# A nanobody against a Eubacteriales thioredoxin

The nanobody covered a patch of thioredoxin formed by helices, strands and nearby loops, where charged and polar side chains lay among hydrophobic ones. All structures here were computed, as was every verdict on whether binding rose, fell or held; nothing was measured.

Target sequence: MKILELTEQNFEQYVMHSEKPVIVDFYAPWCAPCKSMAPVLEELSSEHPDCPIGKVNVDEYPNLAREFQVMSVPTFFLIKNGKPEKRVTGAVKKSELEKWCIQAES

Starting nanobody: EVQLVESGGGLVQAGGSLRLSCAASGSTFNINSRRWYRQAPGKQRELVASITFGGSAYYVDSVKGRFTISRDNAENTLYLQMNSLKPEDTAVYYCWDLEIGDTITDYWGQGTQVTVSS

The two are predicted to dock like this:
């Protein structure tokens, strides 16, 4: 499954109204830790199709980043049933995000 | 802590209108999404509408064109204008607020009953 580029126009439908748990990656194109996470997220997305992953470019959508209180990148949220359930800032191990997907599937 | 109190529900004939209000008290940033949900008897609670800090609104298909969500940040009040009401809109309506700070916390109101008679 391809990681979806999220915008102000599609965020509510694809994330907040999703029937599946969604991981949202707030990132910036210049951010080296964000770039290091890209292959990790691609791998996780392919392994867990019931836990889609989307990404928000904070330079393009600063109001969306502000709505989620994103002060640094990368910041990851797990959103389940339209509610942010978990948050972590900074590059993280694949296993941490994988635990989110597994726990959210129940 | 945030407390939410819904009002404006009642009994109305099909085709009628109601305006729901949700007064929020306590400390909030008012920078987060706010929502209306509803729960009909024997059904799961479902999203009706949401509104972002910037005022962008989302509606489920069953209410588009009939319901309008709005917010008054100065009065910490969320509204749902419900027009052209149908019996299937009968439910307890709940407001929901999200606080994203050091922790992520959501708040629910107690609900207000809306009954639409045919």
């Amino acid at each position: 499954m391809k990681i979806l580029e999220l915008t102000e126009q599609n965020f509510e439908q694809y994330v907040m109204h999703s029937e599946k748990p969604v991981i949202v990656d707030f990132y910036a194109p210049w951010c080296a830790p964000c770039k290091s996470m890209a292959p990790v997220l691609e791998e996780l997305s392919s392994e867990h199709p019931d836990c889609p992953i989307g990404k928000v470019n904070v330079d393009e959508y600063p109001n969306l980043a502000r709505e989620f209180q994103v002060m640094s990148v990368p910041t990851f949220f797990l959103i389940k049933n339209g509610k942010p359930e978990k948050r972590v800032t900074g590059a993280v191990k694949k296993s941490e995000l994988e635990k989110w997907c597994i726990q959210a599937e129940s | 802590e945030v407390q939410l109190v819904e009002s404006g529900g009642g009994l109305v004939q099909a085709g009628g209108s109601l305006r729901l209000s949700c007064a929020a008290s306590g400390s909030t940033f008012n920078i987060n999404s706010r929502r209306w949900y509803r729960q009909a008897p024997g059904k799961q609670r479902e999203l009706v509408a949401s509104i972002t800090f910037g005022g962008s609104a989302y509606y489920v298909d069953s209410v588009k064109g009939r319901f309008t969500i709005s917010r008054d940040n100065a009065e910490n009040t969320l509204y749902l204008q419900m027009n052209s009401l149908k019996p299937e809109d009968t439910a307890v309506y709940y407001c929901w607020d999200l606080e994203i700070g050091d922790t992520i916390t959501d708040y629910w109101g107690q609900g207000t009953q809306v009954t639409v008679s045919s």

Numbering runs sequentially along each chain, without an antibody scheme. Initially, the nanobody's first binding loop, CDR1, met target Glu67, Gln69 and Gly82, and CDR2 met target Glu12 and His17. CDR3 reached across target Phe68, Phe77, Lys83, Pro84 and Arg87. This design was the current lead at the outset, and all replacements were made in the nanobody.

1. The first candidate combined arginine 35 to lysine, serine 50 to glycine and aspartate 102 to histidine, and ranked lower than the start. The original residues had hydrogen-bonded to target Gly82, Glu12 and Arg87, respectively. Glycine lacks serine's hydroxyl, a possible cost, but the candidate could not be placed reliably on the target.

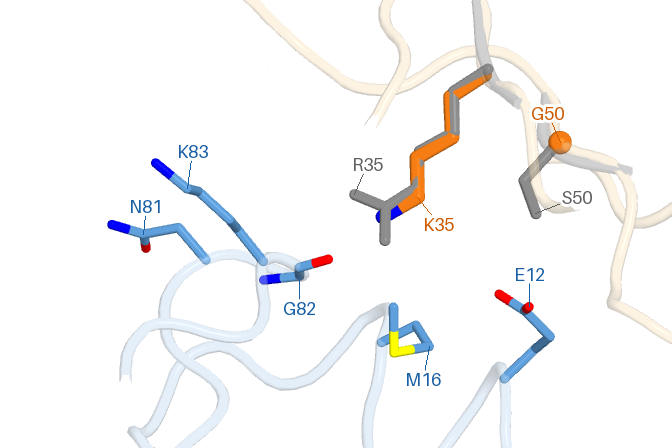
Arginine 35 to lysine and serine 50 to glycine, overlaid on the earlier pose near target Glu12 and Gly82, with old side chains gray, new ones orange and target residues blue. Only one of the repeated predictions is pictured each time, with dashes for its possible hydrogen bonds; a bond that most other predictions lack is treated as absent in the text.

2. With arginine 35 to methionine and tryptophan 96 to lysine, computed binding went down. Methionine cannot supply arginine's side-chain hydrogen bond to the target Gly82 backbone, while the tryptophan had only grazed target Gly82 and Lys83. The new contacts were uncertain.

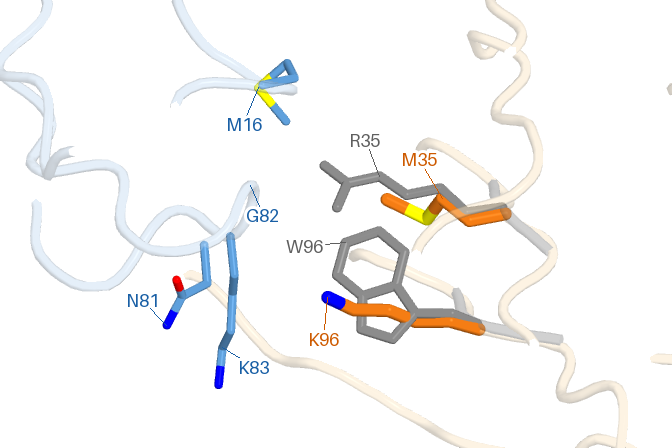
Arginine 35 to methionine and tryptophan 96 to lysine, overlaid near target Gly82 and Lys83.

3. Three CDR1 replacements, phenylalanine 29 to serine, isoleucine 31 to leucine and serine 33 to glycine, came out behind in the prediction. The phenylalanine had no lasting contact, the isoleucine had rested against target Gln69, and the serine had hydrogen-bonded to target Glu67. No dependable model showed which mattered.

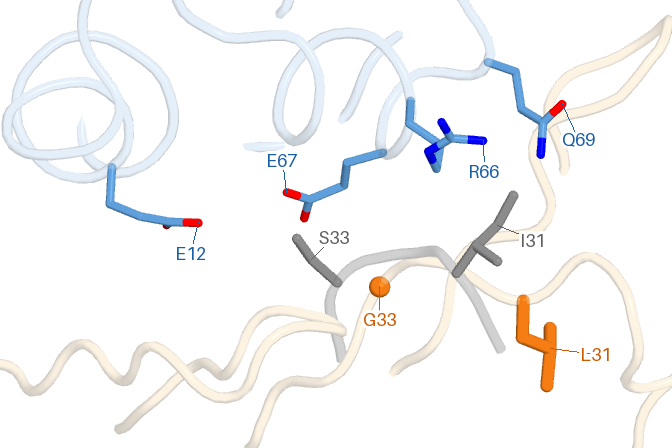
Isoleucine 31 to leucine and serine 33 to glycine, overlaid near target Glu67 and Gln69.

4. Serine 33 to glycine, tyrosine 58 to lysine and threonine 103 to isoleucine together reduced predicted binding. In CDR2, the tyrosine had lain against target Glu12 and His17, hydrogen-bonding to the latter. A flexible lysine may substitute poorly for that ring, though the serine's hydroxyl also went and the new arrangement was unclear.

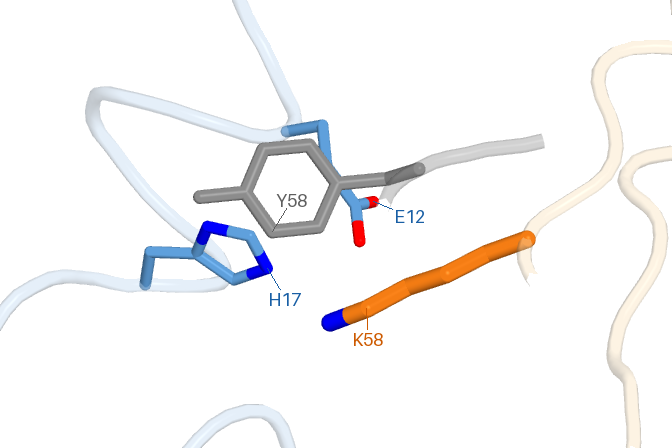
Tyrosine 58 to lysine beside target Glu12 and His17.

5. Pairing tyrosine 58 to lysine with isoleucine 100 to tryptophan was computed to be unfavorable. The CDR3 isoleucine had nestled against target Phe68 and Gln69. Tryptophan might crowd that spot, but the model was unreliable and the missing tyrosine could equally account for the result.

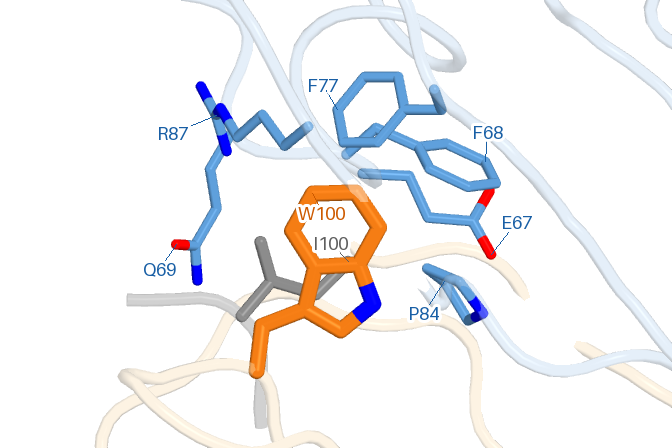
Isoleucine 100 to tryptophan near target Phe68, Gln69 and Phe77.

6. The candidate with phenylalanine 29 to tyrosine and serine 33 to aspartate ranked lower. Aspartate put a negative charge where serine had bonded to target Glu67. Repulsion is a reasonable inference, although no trustworthy structure emerged.

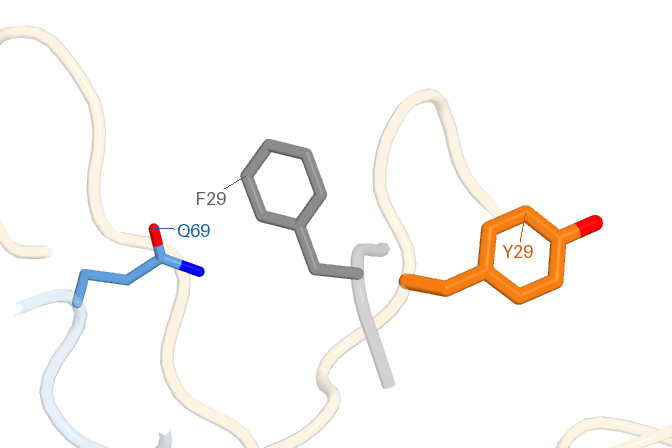
Phenylalanine 29 to tyrosine, overlaid near target Gln69.

7. Computed binding fell with phenylalanine 29 to leucine, tyrosine 58 to leucine and aspartate 106 to arginine. The CDR3 aspartate had formed a salt bridge with target Lys83, which arginine might repel, and leucine lacks tyrosine's ring and hydroxyl. How this candidate would sit remained uncertain.

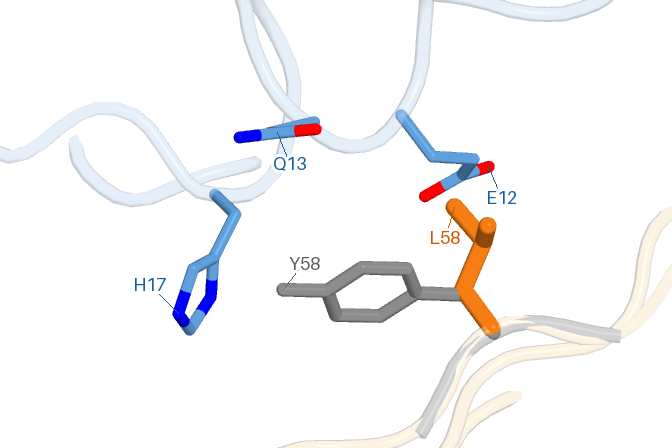
Tyrosine 58 to leucine, overlaid near target Glu12, Gln13 and His17.

8. Tyrosine 58 to arginine, leucine 98 to glutamine and isoleucine 100 to valine came out behind in the prediction. The leucine had touched target Pro84. Besides removing the tyrosine, these changes left CDR3 less hydrocarbon to bury, a plausible penalty that the doubtful model could not confirm.

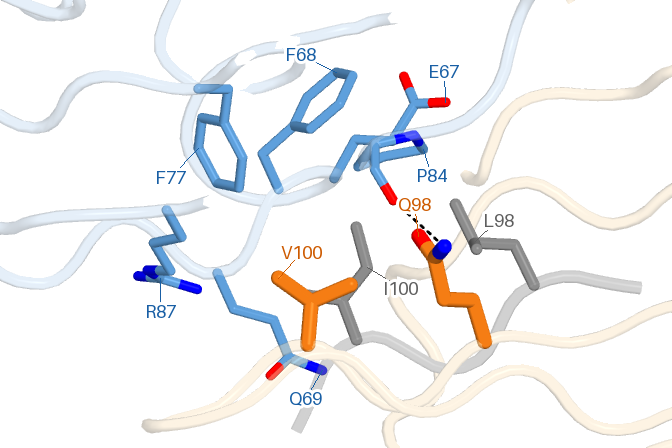
Leucine 98 to glutamine and isoleucine 100 to valine near target Phe68 and Pro84.

9. Phenylalanine 53 to asparagine, leucine 98 to phenylalanine and threonine 105 to lysine ranked higher, and this candidate became the current lead. Nanobody Phe98 reached target Phe68 as well as Pro84, suggesting that a ring filled this hydrophobic patch better, though it was not tested alone. Positions 53 and 105 had no persistent contacts before or after. The nanobody also shifted: its Arg35 traded the bond to target Gly82 for salt bridges with Glu12 and Glu67 and contact with Met16, while its Ile100 left target Phe68.

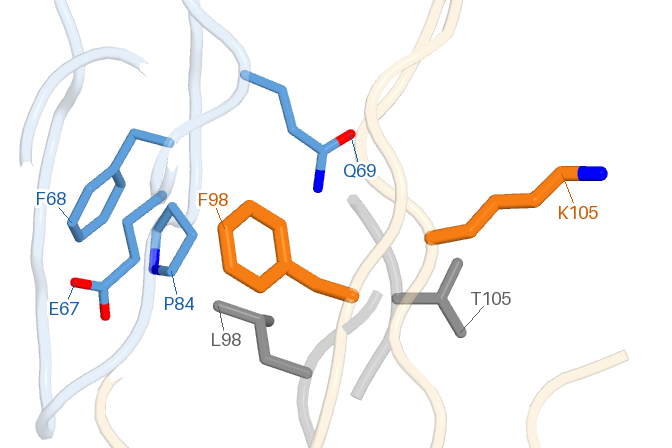
Leucine 98 to phenylalanine and threonine 105 to lysine, with target Phe68 and Pro84.

10. Against the current lead, serine 50 to alanine with isoleucine 100 to valine greatly reduced predicted binding. Alanine still touched target Glu12 but lost serine's hydrogen bonds to Glu12 and His17. Valine kept isoleucine's packing partners without its backbone bond to target Gln69. Bonds to target Glu67 and Asn81 vanished too, so a depleted polar network may explain the drop.

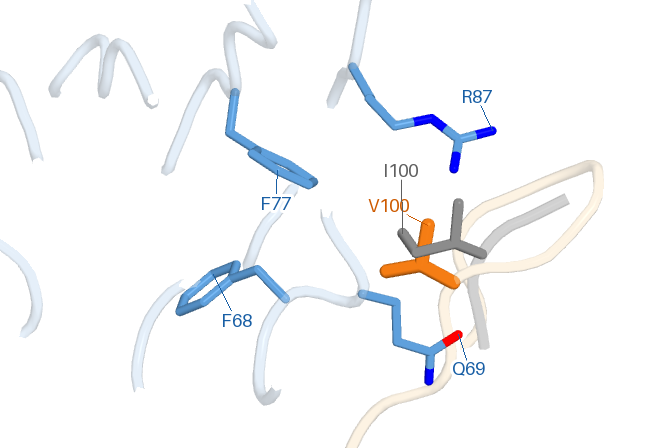
Isoleucine 100 to valine among target Gln69, Phe77 and Arg87.

11. Isoleucine 100 to glutamine plus isoleucine 104 to phenylalanine ranked far lower. Both isoleucines had pressed against target Phe77, the second also lining target Pro84, Glu85 and Lys86. Added polarity or bulk may have spoiled that fit, but the complex could not be modelled with confidence.

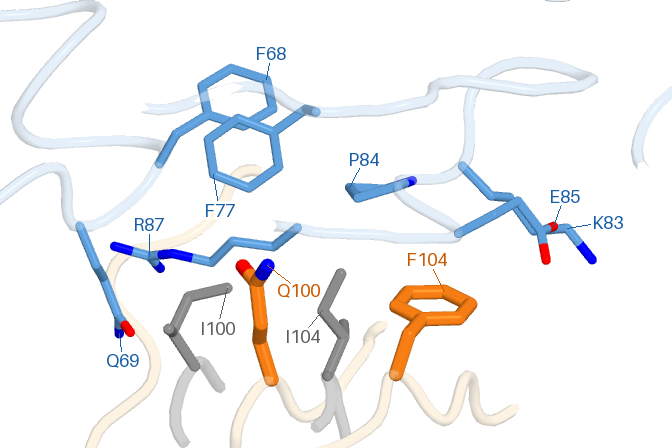
Isoleucine 100 to glutamine and isoleucine 104 to phenylalanine around target Phe77 and Pro84.

12. With asparagine 32 to glycine and tyrosine 58 to lysine, computed binding went down sharply. The asparagine had only brushed target Glu67, whereas the tyrosine had covered target Glu12 and His17 and bonded to the Gln9 backbone. Its loss seems the likelier cause, though the new geometry was unresolved.

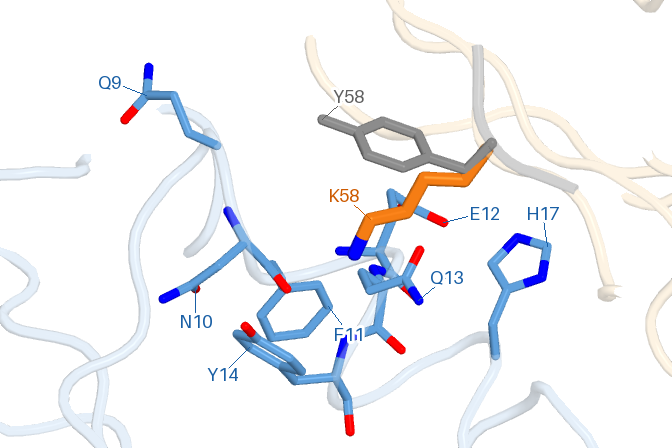
Tyrosine 58 to lysine, overlaid near target Gln9, Glu12 and His17.

13. Asparagine 32 to arginine with serine 33 to glycine was computed to be unfavorable. Arginine found no stable partner, and glycine gave up the hydrogen bond to target Glu67. Nanobody Arg35 also lost both salt bridges, perhaps outweighing packing gained elsewhere.

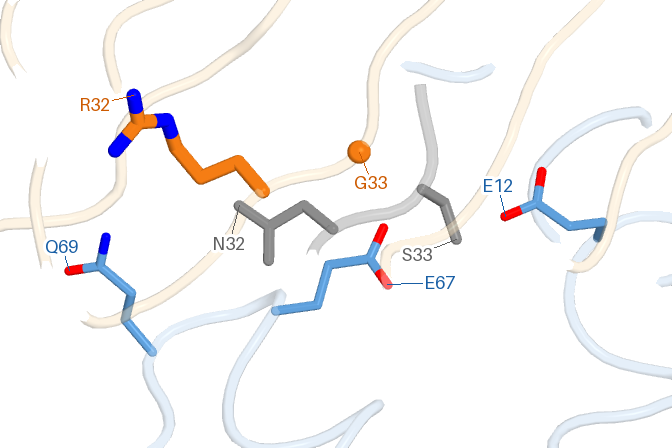
Asparagine 32 to arginine and serine 33 to glycine near target Glu12 and Glu67.

14. Asparagine 30 to serine and tryptophan 96 to methionine came out ahead in the prediction, and both were kept. Position 30 made no regular contact either way. The slimmer methionine retained target Lys83 but left Pro84, while nanobody framework residues Tyr37 and Arg45 gained hydrogen bonds to target Asn81 and nanobody Gln44 lost one. This resettling may have helped.

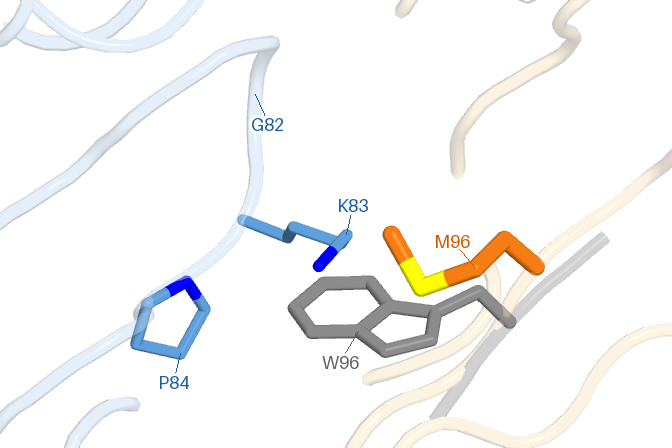
Tryptophan 96 to methionine beside target Gly82, Lys83 and Pro84.

15. The candidate carrying tyrosine 58 to phenylalanine, tyrosine 59 to threonine and phenylalanine 98 to arginine ranked far lower than the current lead. Nanobody Tyr58 had bonded to the target Gln9 backbone, while its neighbor Tyr59 had scarcely met the target. Losing that bond, or bringing charge to target Phe68 and Pro84, could be responsible; no reliable placement settled it.

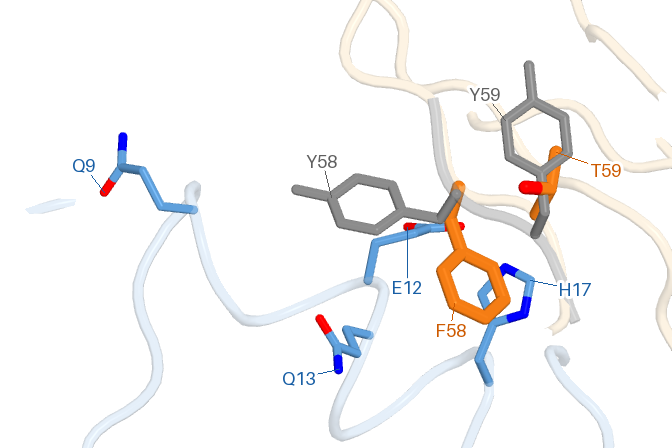
Tyrosine 58 to phenylalanine and tyrosine 59 to threonine, overlaid near target Gln9 and His17.

16. Predicted binding improved with serine 33 to glycine, threonine 103 to valine and aspartate 106 to threonine, making this the current lead. The serine no longer held target Glu67, so removing it probably cost little, and nanobody Ile31 and Asn32 now engaged that residue. Position 103 still only skimmed target Arg87. Nanobody Thr106 stayed against target Lys83 without the salt bridge, so the contacts only partly explained the gain.

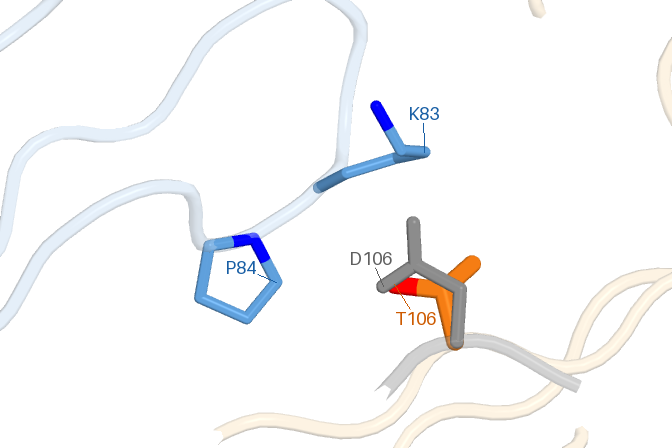
Aspartate 106 to threonine beside target Lys83 and Pro84.

17. Asparagine 32 to histidine, serine 50 to threonine and isoleucine 100 to threonine together ranked lower. The first two kept their hydrogen bonds, and nanobody Thr100 added bonds to target Phe68, Gln69 and Arg87. However, nanobody Arg35 left target Met16, and nanobody Asp102 lost its bond to target Arg87. Burying a hydroxyl among aromatic rings may have been costly, but the contacts gave no clear answer.

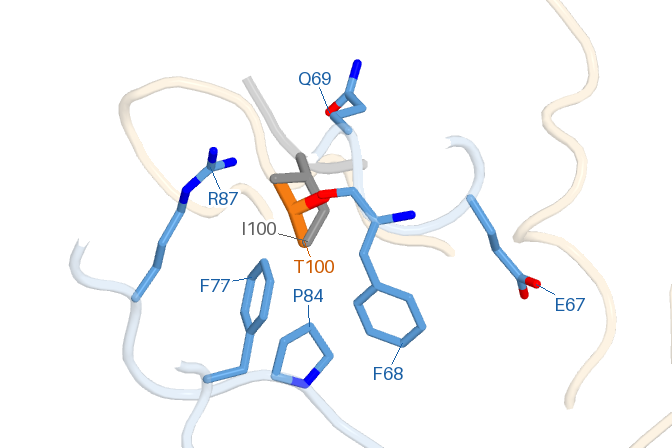
Isoleucine 100 to threonine among target Phe68, Phe77 and Arg87.

Candidate 16 was the best overall, combining the replacements from candidates 9, 14 and 16. It ranked far higher than the start, with a confidently predicted interface.

Final nanobody: EVQLVESGGGLVQAGGSLRLSCAASGSTFSINGRRWYRQAPGKQRELVASITNGGSAYYVDSVKGRFTISRDNAENTLYLQMNSLKPEDTAVYYCMDFEIGDVIKTYWGQGTQVTVSS

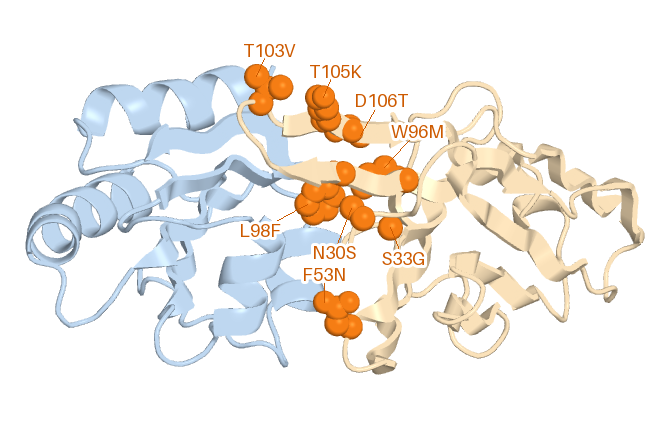
The final complex, with the target pale blue, the nanobody pale orange and side chains differing from the start as orange spheres.

The predictions favored hydrophobic CDR3 side chains over target Phe68, Phe77 and Pro84: an aromatic ring at nanobody position 98 and isoleucines at 100 and 104. Around target Glu12 and His17, they favored the charge of nanobody Arg35, the small hydroxyl side chain of Ser50, and the ring and hydroxyl of Tyr58. Further hydrogen bonds tied nanobody Asn32 and Asn53 to target Glu67, the framework to target Asn81 and Gly82, and the CDR3 backbone to target Arg87. Neutral methionine and threonine at 96 and 106 sufficed against target Lys83.

The predictions disfavored candidates that replaced nanobody Asn32, Arg35, Ser50 or Tyr58, made position 98 or 100 polar, resized either of those CDR3 isoleucines, or set like charges beside target Glu67 or Lys83. Because replacements always came in groups, each single-position preference remains an inference.